The chemical problem at this site is to satisfy two kinds of surface at once: a strand lined with lysine and arginine, and beside it a greasy patch of loops running into a helix. The target is an SRPBCC domain-containing protein from Aureivirga, and the binder is a nanobody. All structures and binding outcomes here are computed predictions, not measurements.

Target sequence: MKHIKTEIIIDSSAEKIWNILMDFKTYSIWNPFIVKINGIKKEGKKLKVKVQFKNGRKMNIRPTITEYEERRKLRWLGSLGVKGVFDGEHYFCLEPIEKEKTKFIHGEKFTGILVATAGKTLESARHSFEEMNLALKEKCENNG

Starting nanobody: EVQLVESGGGLVQAGGSLRLSCVASGITEETFAQAWYRQPPGNERDWVATILFFGGAEADSVKGRFTVSRDNAKNTLYLQMNSLEPEDTATYYCWDDFDDIWGQGTLVTVSS

Predicted structure:
């Protein structure tokens, strides 16, 4: 197993951050990492997600939402083809610090046969998560 | 329209070799992953091999006998199958992560 966890402090309310995170239609405009996402926001439902890595490669997955807690957490599990080869449990979590200050936690747990061969590439994924985190911060803090 | 077309299947004696090809058409971007699966007669589809842009792997049941590879210039996925056994008899399918698509399959029959 490999686990990547990133954090960023956003000077905005958890509610505003969540509304932006859940506005899937705008991801292609602001999000440098998750370039497309759609689906029903409910545990057990599948999403269609396209991610772009820094080297320009794109990955399409149809993960299943494993946890959805309004204004707090979204978690999904995706697999390349069949489960057990290369699996990712991706999550967003919001932790309010103050009324207009929230910690955004962005991580993924990787499991499966091919995870061991992906080490350096998975470490570079941390940078992609951090780029998204910064873009989210800028979007949330724009106009207020 | 994105399509995957497998070829190279056929009848072969045990101990023989075959090379399967999967040609992708209509893909407008480099994909992250491609894979081979097989469906033996009367059974469910089993994973055979996966290639990612950073490495690949084969299932334990075929490791050392089968090798997955890719020619990016031709947008073609290959499966080199050596030391074939009757248990390798199956319809072989390729899969691409571009919109989670599958080919129509190519039949491999290994006679004893």
């Amino acid at each position: 197993m490999k686990h990547i966890k990133t954090e960023i402090i956003i000077d905005s309310s958890a509610e505003k951050i969540w509304n932006i995170l859940m506005d899937f239609k705008t991801y292609s405009i602001w999000n440098p990492f998750i370039v497309k996402i759609n689906g029903i926001k409910k545990e057990g439902k599948k999403l269609k997600v396209k991610v772009q890595f820094k080297n320009g490669r794109k990955m399409n997955i149809r993960p299943t939402i494993t946890e959805y807690e309004e204004r707090r957490k979204l978690r999904w599990l995706g697999s390349l083809g069949v489960k057990g080869v290369f699996d990712g449990e991706h999550y967003f979590c919001l932790e309010p610090i103050e009324k207009e200050k929230t910690k955004f936690i962005h991580g993924e747990k990787f499991t499966g046969i091919l995870v061991a061969t992906a080490g350096k590439t998975l470490e570079s994924a941390r940078h992609s998560f951090e780029e998204m985190n910064l873009a989210l911060k800028e979007k949330c803090e724009n106009n207020g | 329209e994105v399509q995957l077309v497998e070829s190279g299947g056929g009848l072969v004696q045990a101990g023989g070799s075959l090379r399967l090809s999967c040609v992708a058409s209509g893909i407008t971007e480099e994909t992250f992953a491609q894979a081979w699966y097989r469906q033996p007669p009367g059974n469910e589809r089993d994973w055979v091999a996966t290639i990612l842009f950073f490495g690949g792997a084969e299932a334990d049941s075929v490791k050392g006998r089968f090798t997955v590879s890719r020619d990016n210039a031709k947008n073609t996925l290959y499966l080199q199958m050596n030391s074939l056994e009757p248990e390798d008899t199956a319809t072989y399918y390729c899969w691409d992560d571009f919109d989670d698509i599958w080919g129509q399959g190519t039949l491999v029959t290994v006679s004893s």

Residues are numbered sequentially along each chain, not by an antibody scheme, and edits always refer to the binder.

The first mutant combines F54W and E58Y. In CDR2, F54 lies against the target's T117, A118 and T121, while E58 has no lasting contact. The mutant is predicted to bind far more strongly than the starting design and becomes the running best. W54 additionally reaches the target's F86 and L114 and hydrogen-bonds to the L114 backbone. Y58 makes no steady contact, so the larger ring is the likelier cause, though the edits are not separated.

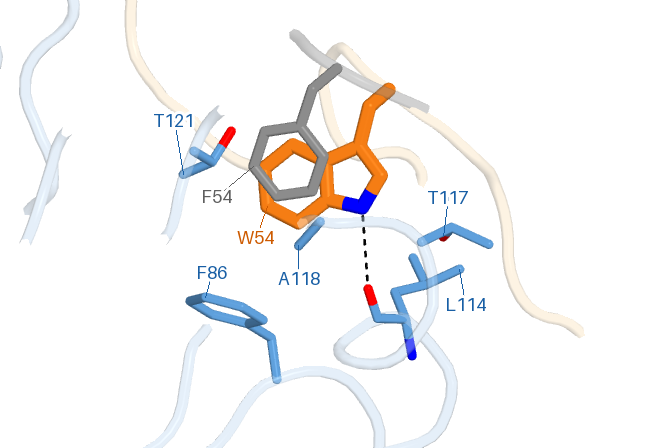
F54W against the target's F86, L114, T117, A118 and T121, with the old side chain gray, the new one orange and target residues blue. Dashes in these pictures mark polar contacts in a single prediction; the description keeps to bonds found in a majority of the models.

Next come T31S, F53D and F98Y. The binder's F53 rests on the target's R57, while T31 and F98 only graze the strand. Predicted binding strength grows, and all three edits are kept. D53 forms a salt bridge with R57, S31 makes a backbone hydrogen bond to it, and Y98 lightly touches the target's K50 and N60. Pairing the arginine with an acid plausibly helps.

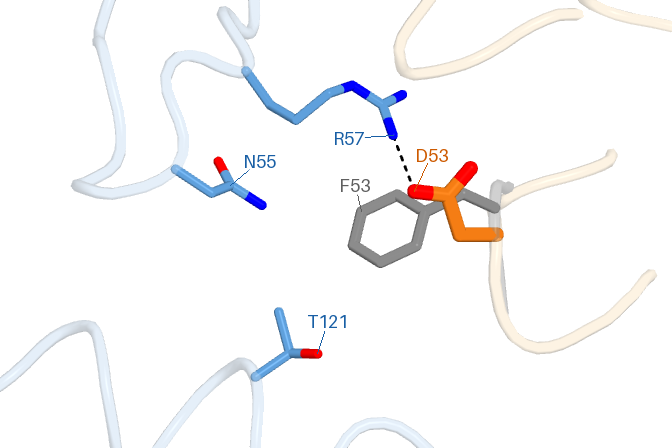
F53D with the target's N55, R57 and T121.

G56S and D99Y alter a glycine brushing the target's L114 and a CDR3 aspartate salt-bridged to its K48 and R62. The pair is modelled as favorable and joins the running best. S56 still only brushes L114, and Y99 holds no steady contact, so the edited residues' contacts do not explain the gain. Elsewhere, the binder's W54 now reaches the target's L80.

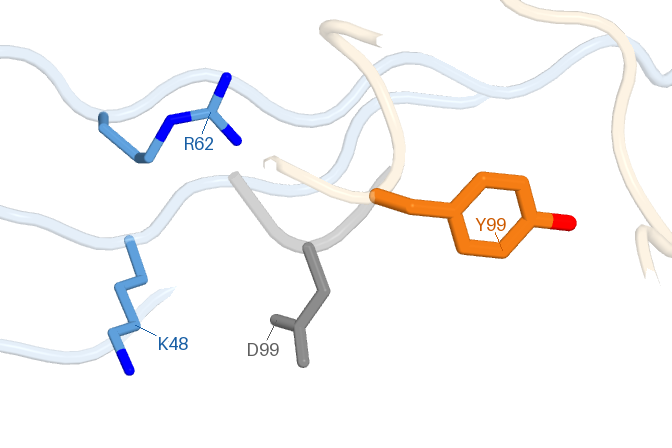
D99Y with the target's K48 and R62.

L52F comes with Y98S. L52 sits against the target's L80, F86 and L114; Y98 by now lies along its K58, M59 and N60, hydrogen-bonding to K50. The prediction is a large regression from the running best. No reliable pose emerges, so crowding at 52 and loss of the ring at 98 are only candidate explanations.

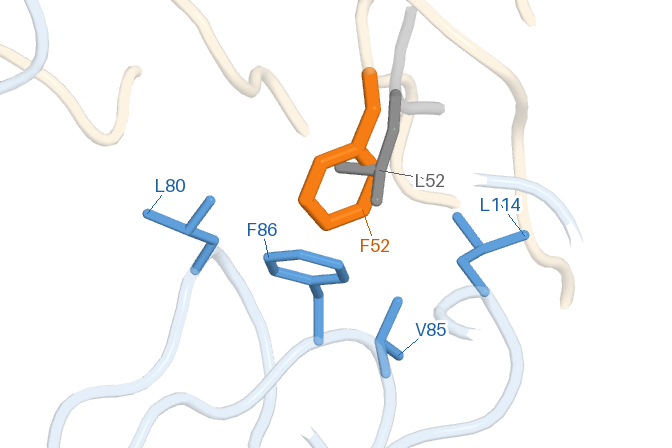
L52F with the target's L80, V85, F86 and L114.

S31N and Y98K change a serine now barely reaching the target's R57 and that same strand-covering tyrosine. This mutant is expected to bind far less strongly than the running best. N31 makes a backbone hydrogen bond to R57, but K98 retains only the backbone bond to the target's N60. Lost packing and a positive charge near the target's lysines probably both hurt.

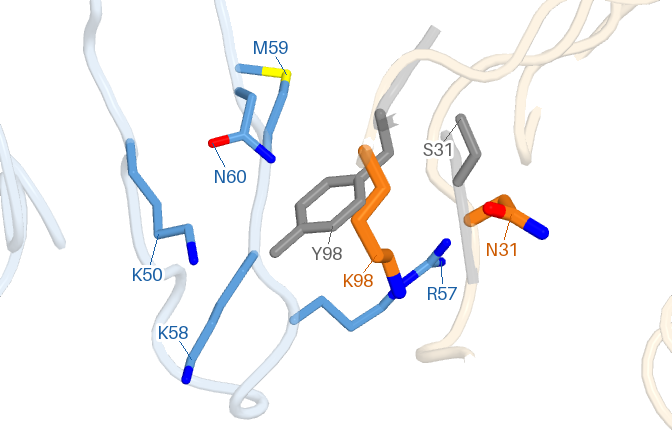
Y98K and S31N with the target's K50, R57, K58, M59 and N60.

F32M, S56G and Y98R follow. In CDR1, F32 nestles among the target's F53, R57, M59 and L80; S56 grazes L114, and Y98 covers the strand. Computed binding strength shrinks sharply. M32 keeps only the target's F53 and M59, G56 still grazes L114, and R98 hardly reaches N60. Giving up two well-seated rings is the likely cost.

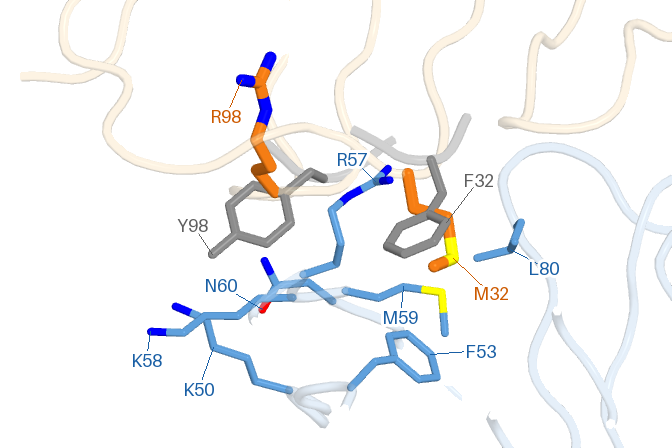
F32M and Y98R with the target's K50, F53, R57, K58, M59, N60 and L80.

F32L, L52Y and D53Y replace two hydrophobic contacts with the target's L80 and the salt bridge to its R57. The set is predicted to be strongly unfavorable. L32 shifts toward the target's I61, Y52 hydrogen-bonds to the L80 backbone, and Y53 leans on the target's F53 and R57. The salt bridge is gone and the binder's W54 loses the target's L114, suggesting that the added bulk unseats CDR2.

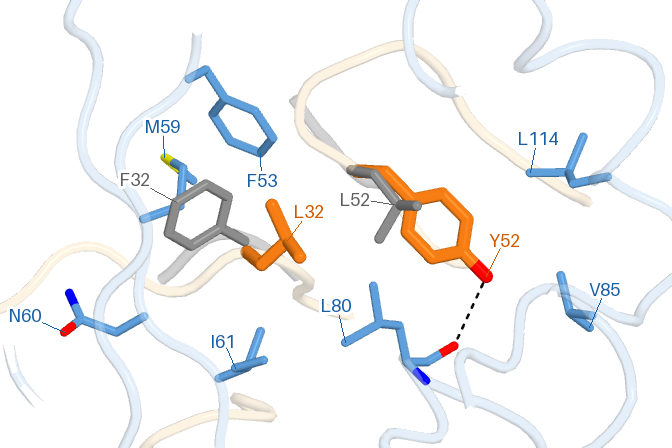
F32L and L52Y with the target's F53, M59, N60, I61, L80, V85 and L114, the old binder laid onto the new pose.

In E30F, D97L and Y98L, the old residues supply a backbone hydrogen bond to the target's R57, a salt bridge to R62, and packing along the strand. The model gives a steep regression. F30 scarcely meets R57, L97 turns to the target's M59 and L80, and L98 keeps K58 and the N60 backbone bond. Grease seems a poor substitute for acids beside these arginines.

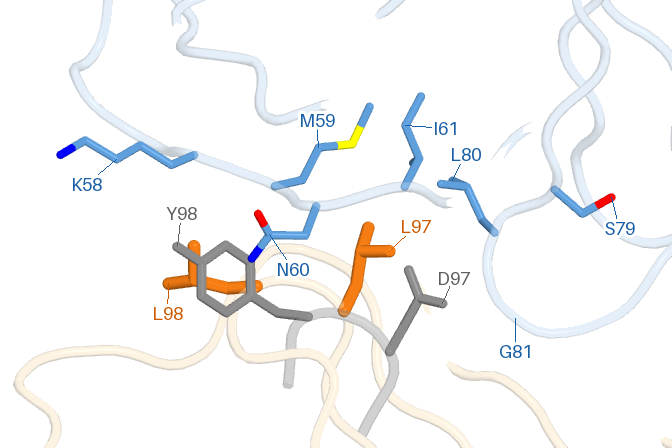
Y98L and D97L with the target's K58, M59, N60, I61, S79, L80 and G81.

F32Y and D53R edit two residues that both touch the target's R57, one by packing and one by charge. Binding is predicted to be much weaker than for the running best. Y32 loses the target's L80, and R53 puts its positive charge next to R57. Repulsion is an obvious suspect, though the new hydroxyl may contribute.

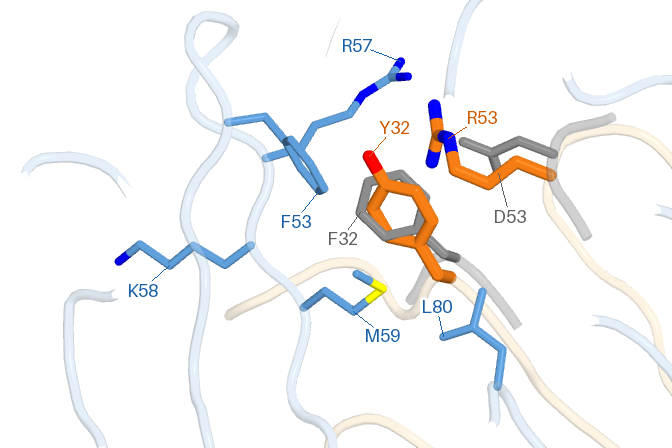
F32Y and D53R with the target's F53, R57, K58, M59 and L80.

S56G, Y98Q and D100G remove the serine near the target's L114, the ring on its strand, and a salt bridge to its R62. Expected binding strength falls greatly. G56 changes little locally, Q98 hydrogen-bonds to the target's backbone at K58 and N60, and G100 almost lets go of R62. The new bonds apparently cannot repay the lost ring and charge.

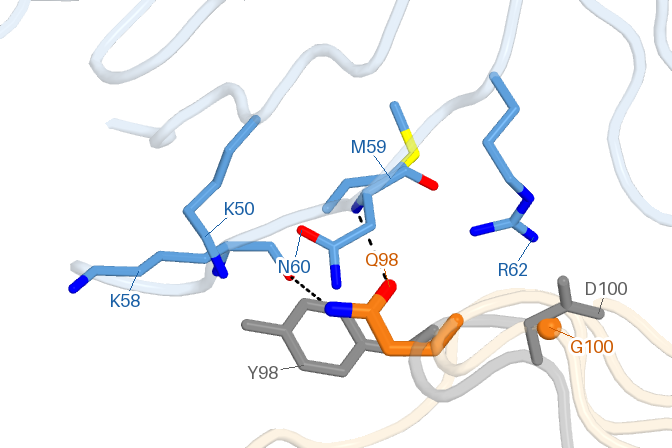
Y98Q and D100G with the target's K50, K58, M59, N60 and R62.

D97N and Y98M exchange the other acid paired with the target's R62 and, again, the tyrosine along the strand. There is essentially no predicted effect, and the running best stays. N97 hydrogen-bonds to R62 and the target's N60 backbone, while M98 keeps K58 and the backbone bond to N60. Neither charge nor ring is therefore indispensable here; perhaps the amide's bonds offset the reduced packing.

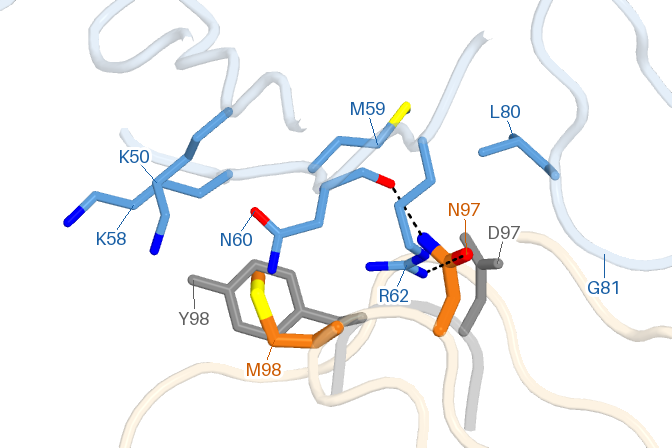
Y98M and D97N with the target's K50, K58, M59, N60, R62, L80 and G81.

W54E is paired with Y98S. W54 spans the target's L80, F86, L114 and helix, while Y98 lies on the strand. The computed result is a major regression. E54 hydrogen-bonds around the target's G119, K120 and T121 but abandons the greasy residues, and S98 keeps only its backbone bond. Both edits strip away packing, which probably explains the drop.

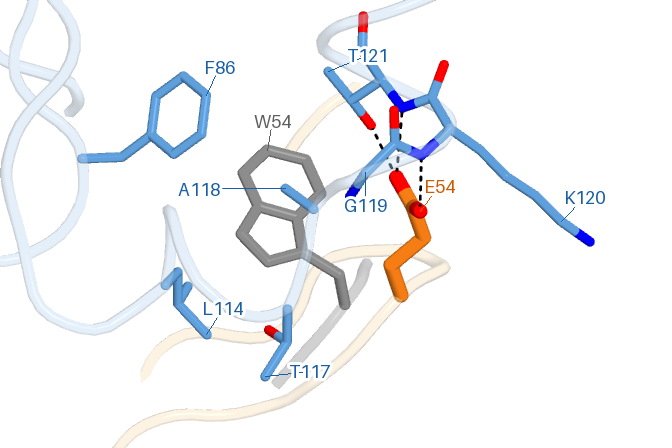
W54E with the target's F86, L114, T117, A118, G119, K120 and T121.

A33V, T50Q and D97N change an alanine against the target's L80, a threonine skimming V82 and V85, and an acid on R62. This mutant is predicted to bind less strongly than the running best. V33 stays on L80, Q50 hydrogen-bonds to the target's loop backbone, and N97 leaves R62 for N60. The binder's L52 and W54 both lose L80, so the larger side chains may displace them.

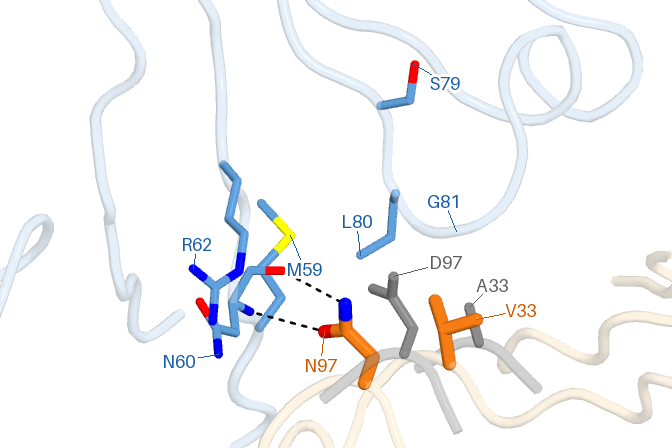
D97N and A33V with the target's M59, N60, R62, S79, L80 and G81.

W54F and D97N alter the ring in the greasy patch and the acid on the target's R62. Modelled binding strength persists at about the same level, and neither edit is kept. F54 still covers the target's F86, L114 and helix, and N97 bonds to the N60 backbone. In this setting phenylalanine seems to suffice, which cautions against crediting the first gain to tryptophan alone.

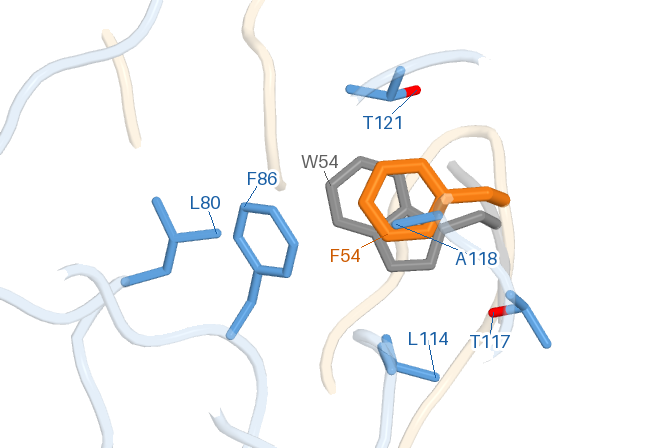
W54F with the target's L80, F86, L114, T117, A118 and T121.

F32Y, D53G and G55Q replace the ring against the target's M59 and L80, the acid on R57, and a glycine just touching L114. The combination is computed to be very unfavorable. It yields no trustworthy pose; a lost salt bridge and a disturbed CDR2 turn are plausible but untested reasons.

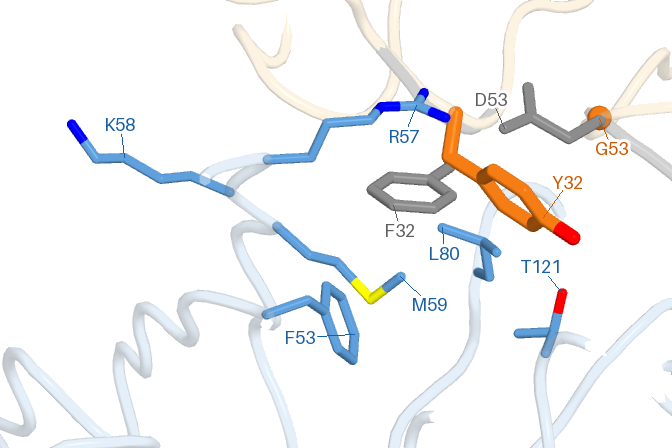
F32Y and D53G with the target's F53, R57, K58, M59, L80 and T121, the mutant laid onto the earlier design's pose.

F32I, A33I and W54I put isoleucine at three positions that all touch the target's L80. The prediction falls far below the running best. I33 holds L80 and adds the target's M59, but I32 loses L80, and I54 keeps only F86, L114 and T121. Hydrophobicity alone seems insufficient, since branched chains cover less than flat rings.

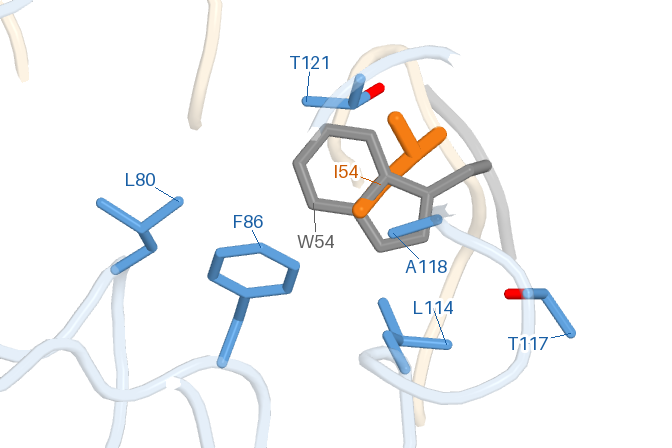
W54I with the target's L80, F86, L114, T117, A118 and T121.

A33L and D53N enlarge the alanine on the target's L80 and neutralize the partner of its R57. This mutant is expected to bind far more weakly than the running best. With no dependable pose, crowding and lost charge pairing remain conjectures.

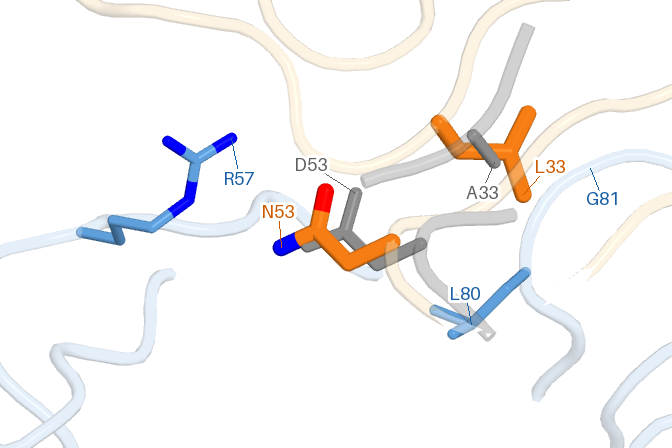
A33L and D53N with the target's R57, L80 and G81.

The overall best is the third mutant, carrying T31S, F53D, F54W, G56S, E58Y, F98Y and D99Y. It is predicted to bind far better than the start, with a confidently modelled interface.

Final nanobody: EVQLVESGGGLVQAGGSLRLSCVASGITEESFAQAWYRQPPGNERDWVATILDWGSAYADSVKGRFTVSRDNAKNTLYLQMNSLEPEDTATYYCWDDYYDIWGQGTLVTVSS

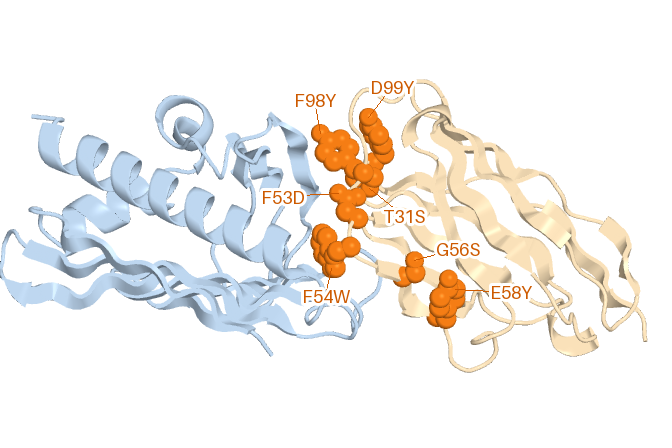
The final complex, target pale blue and binder pale orange, with side chains that differ from the start as orange spheres.

Bearing in mind that every edit came in company, the predictions favor an aromatic ring at binder position 54, tryptophan or phenylalanine, over the target's F86, L114 and helix. They also favor the binder's F32 against the target's F53, M59 and L80, with a small A33 and a medium-sized L52 sharing L80.

On the basic side, they favor the binder's D53 facing the target's R57 and its D100 facing R62. Position 97 can take aspartate or asparagine, and 98 suits tyrosine along the strand, with methionine tolerated alongside N97. Not every salt bridge is needed, as position 99 shows. The predictions argue against positive charge at 53 or 98, extra bulk at 33 or 52, and trading broad packing at 54 or 98 for small or polar side chains.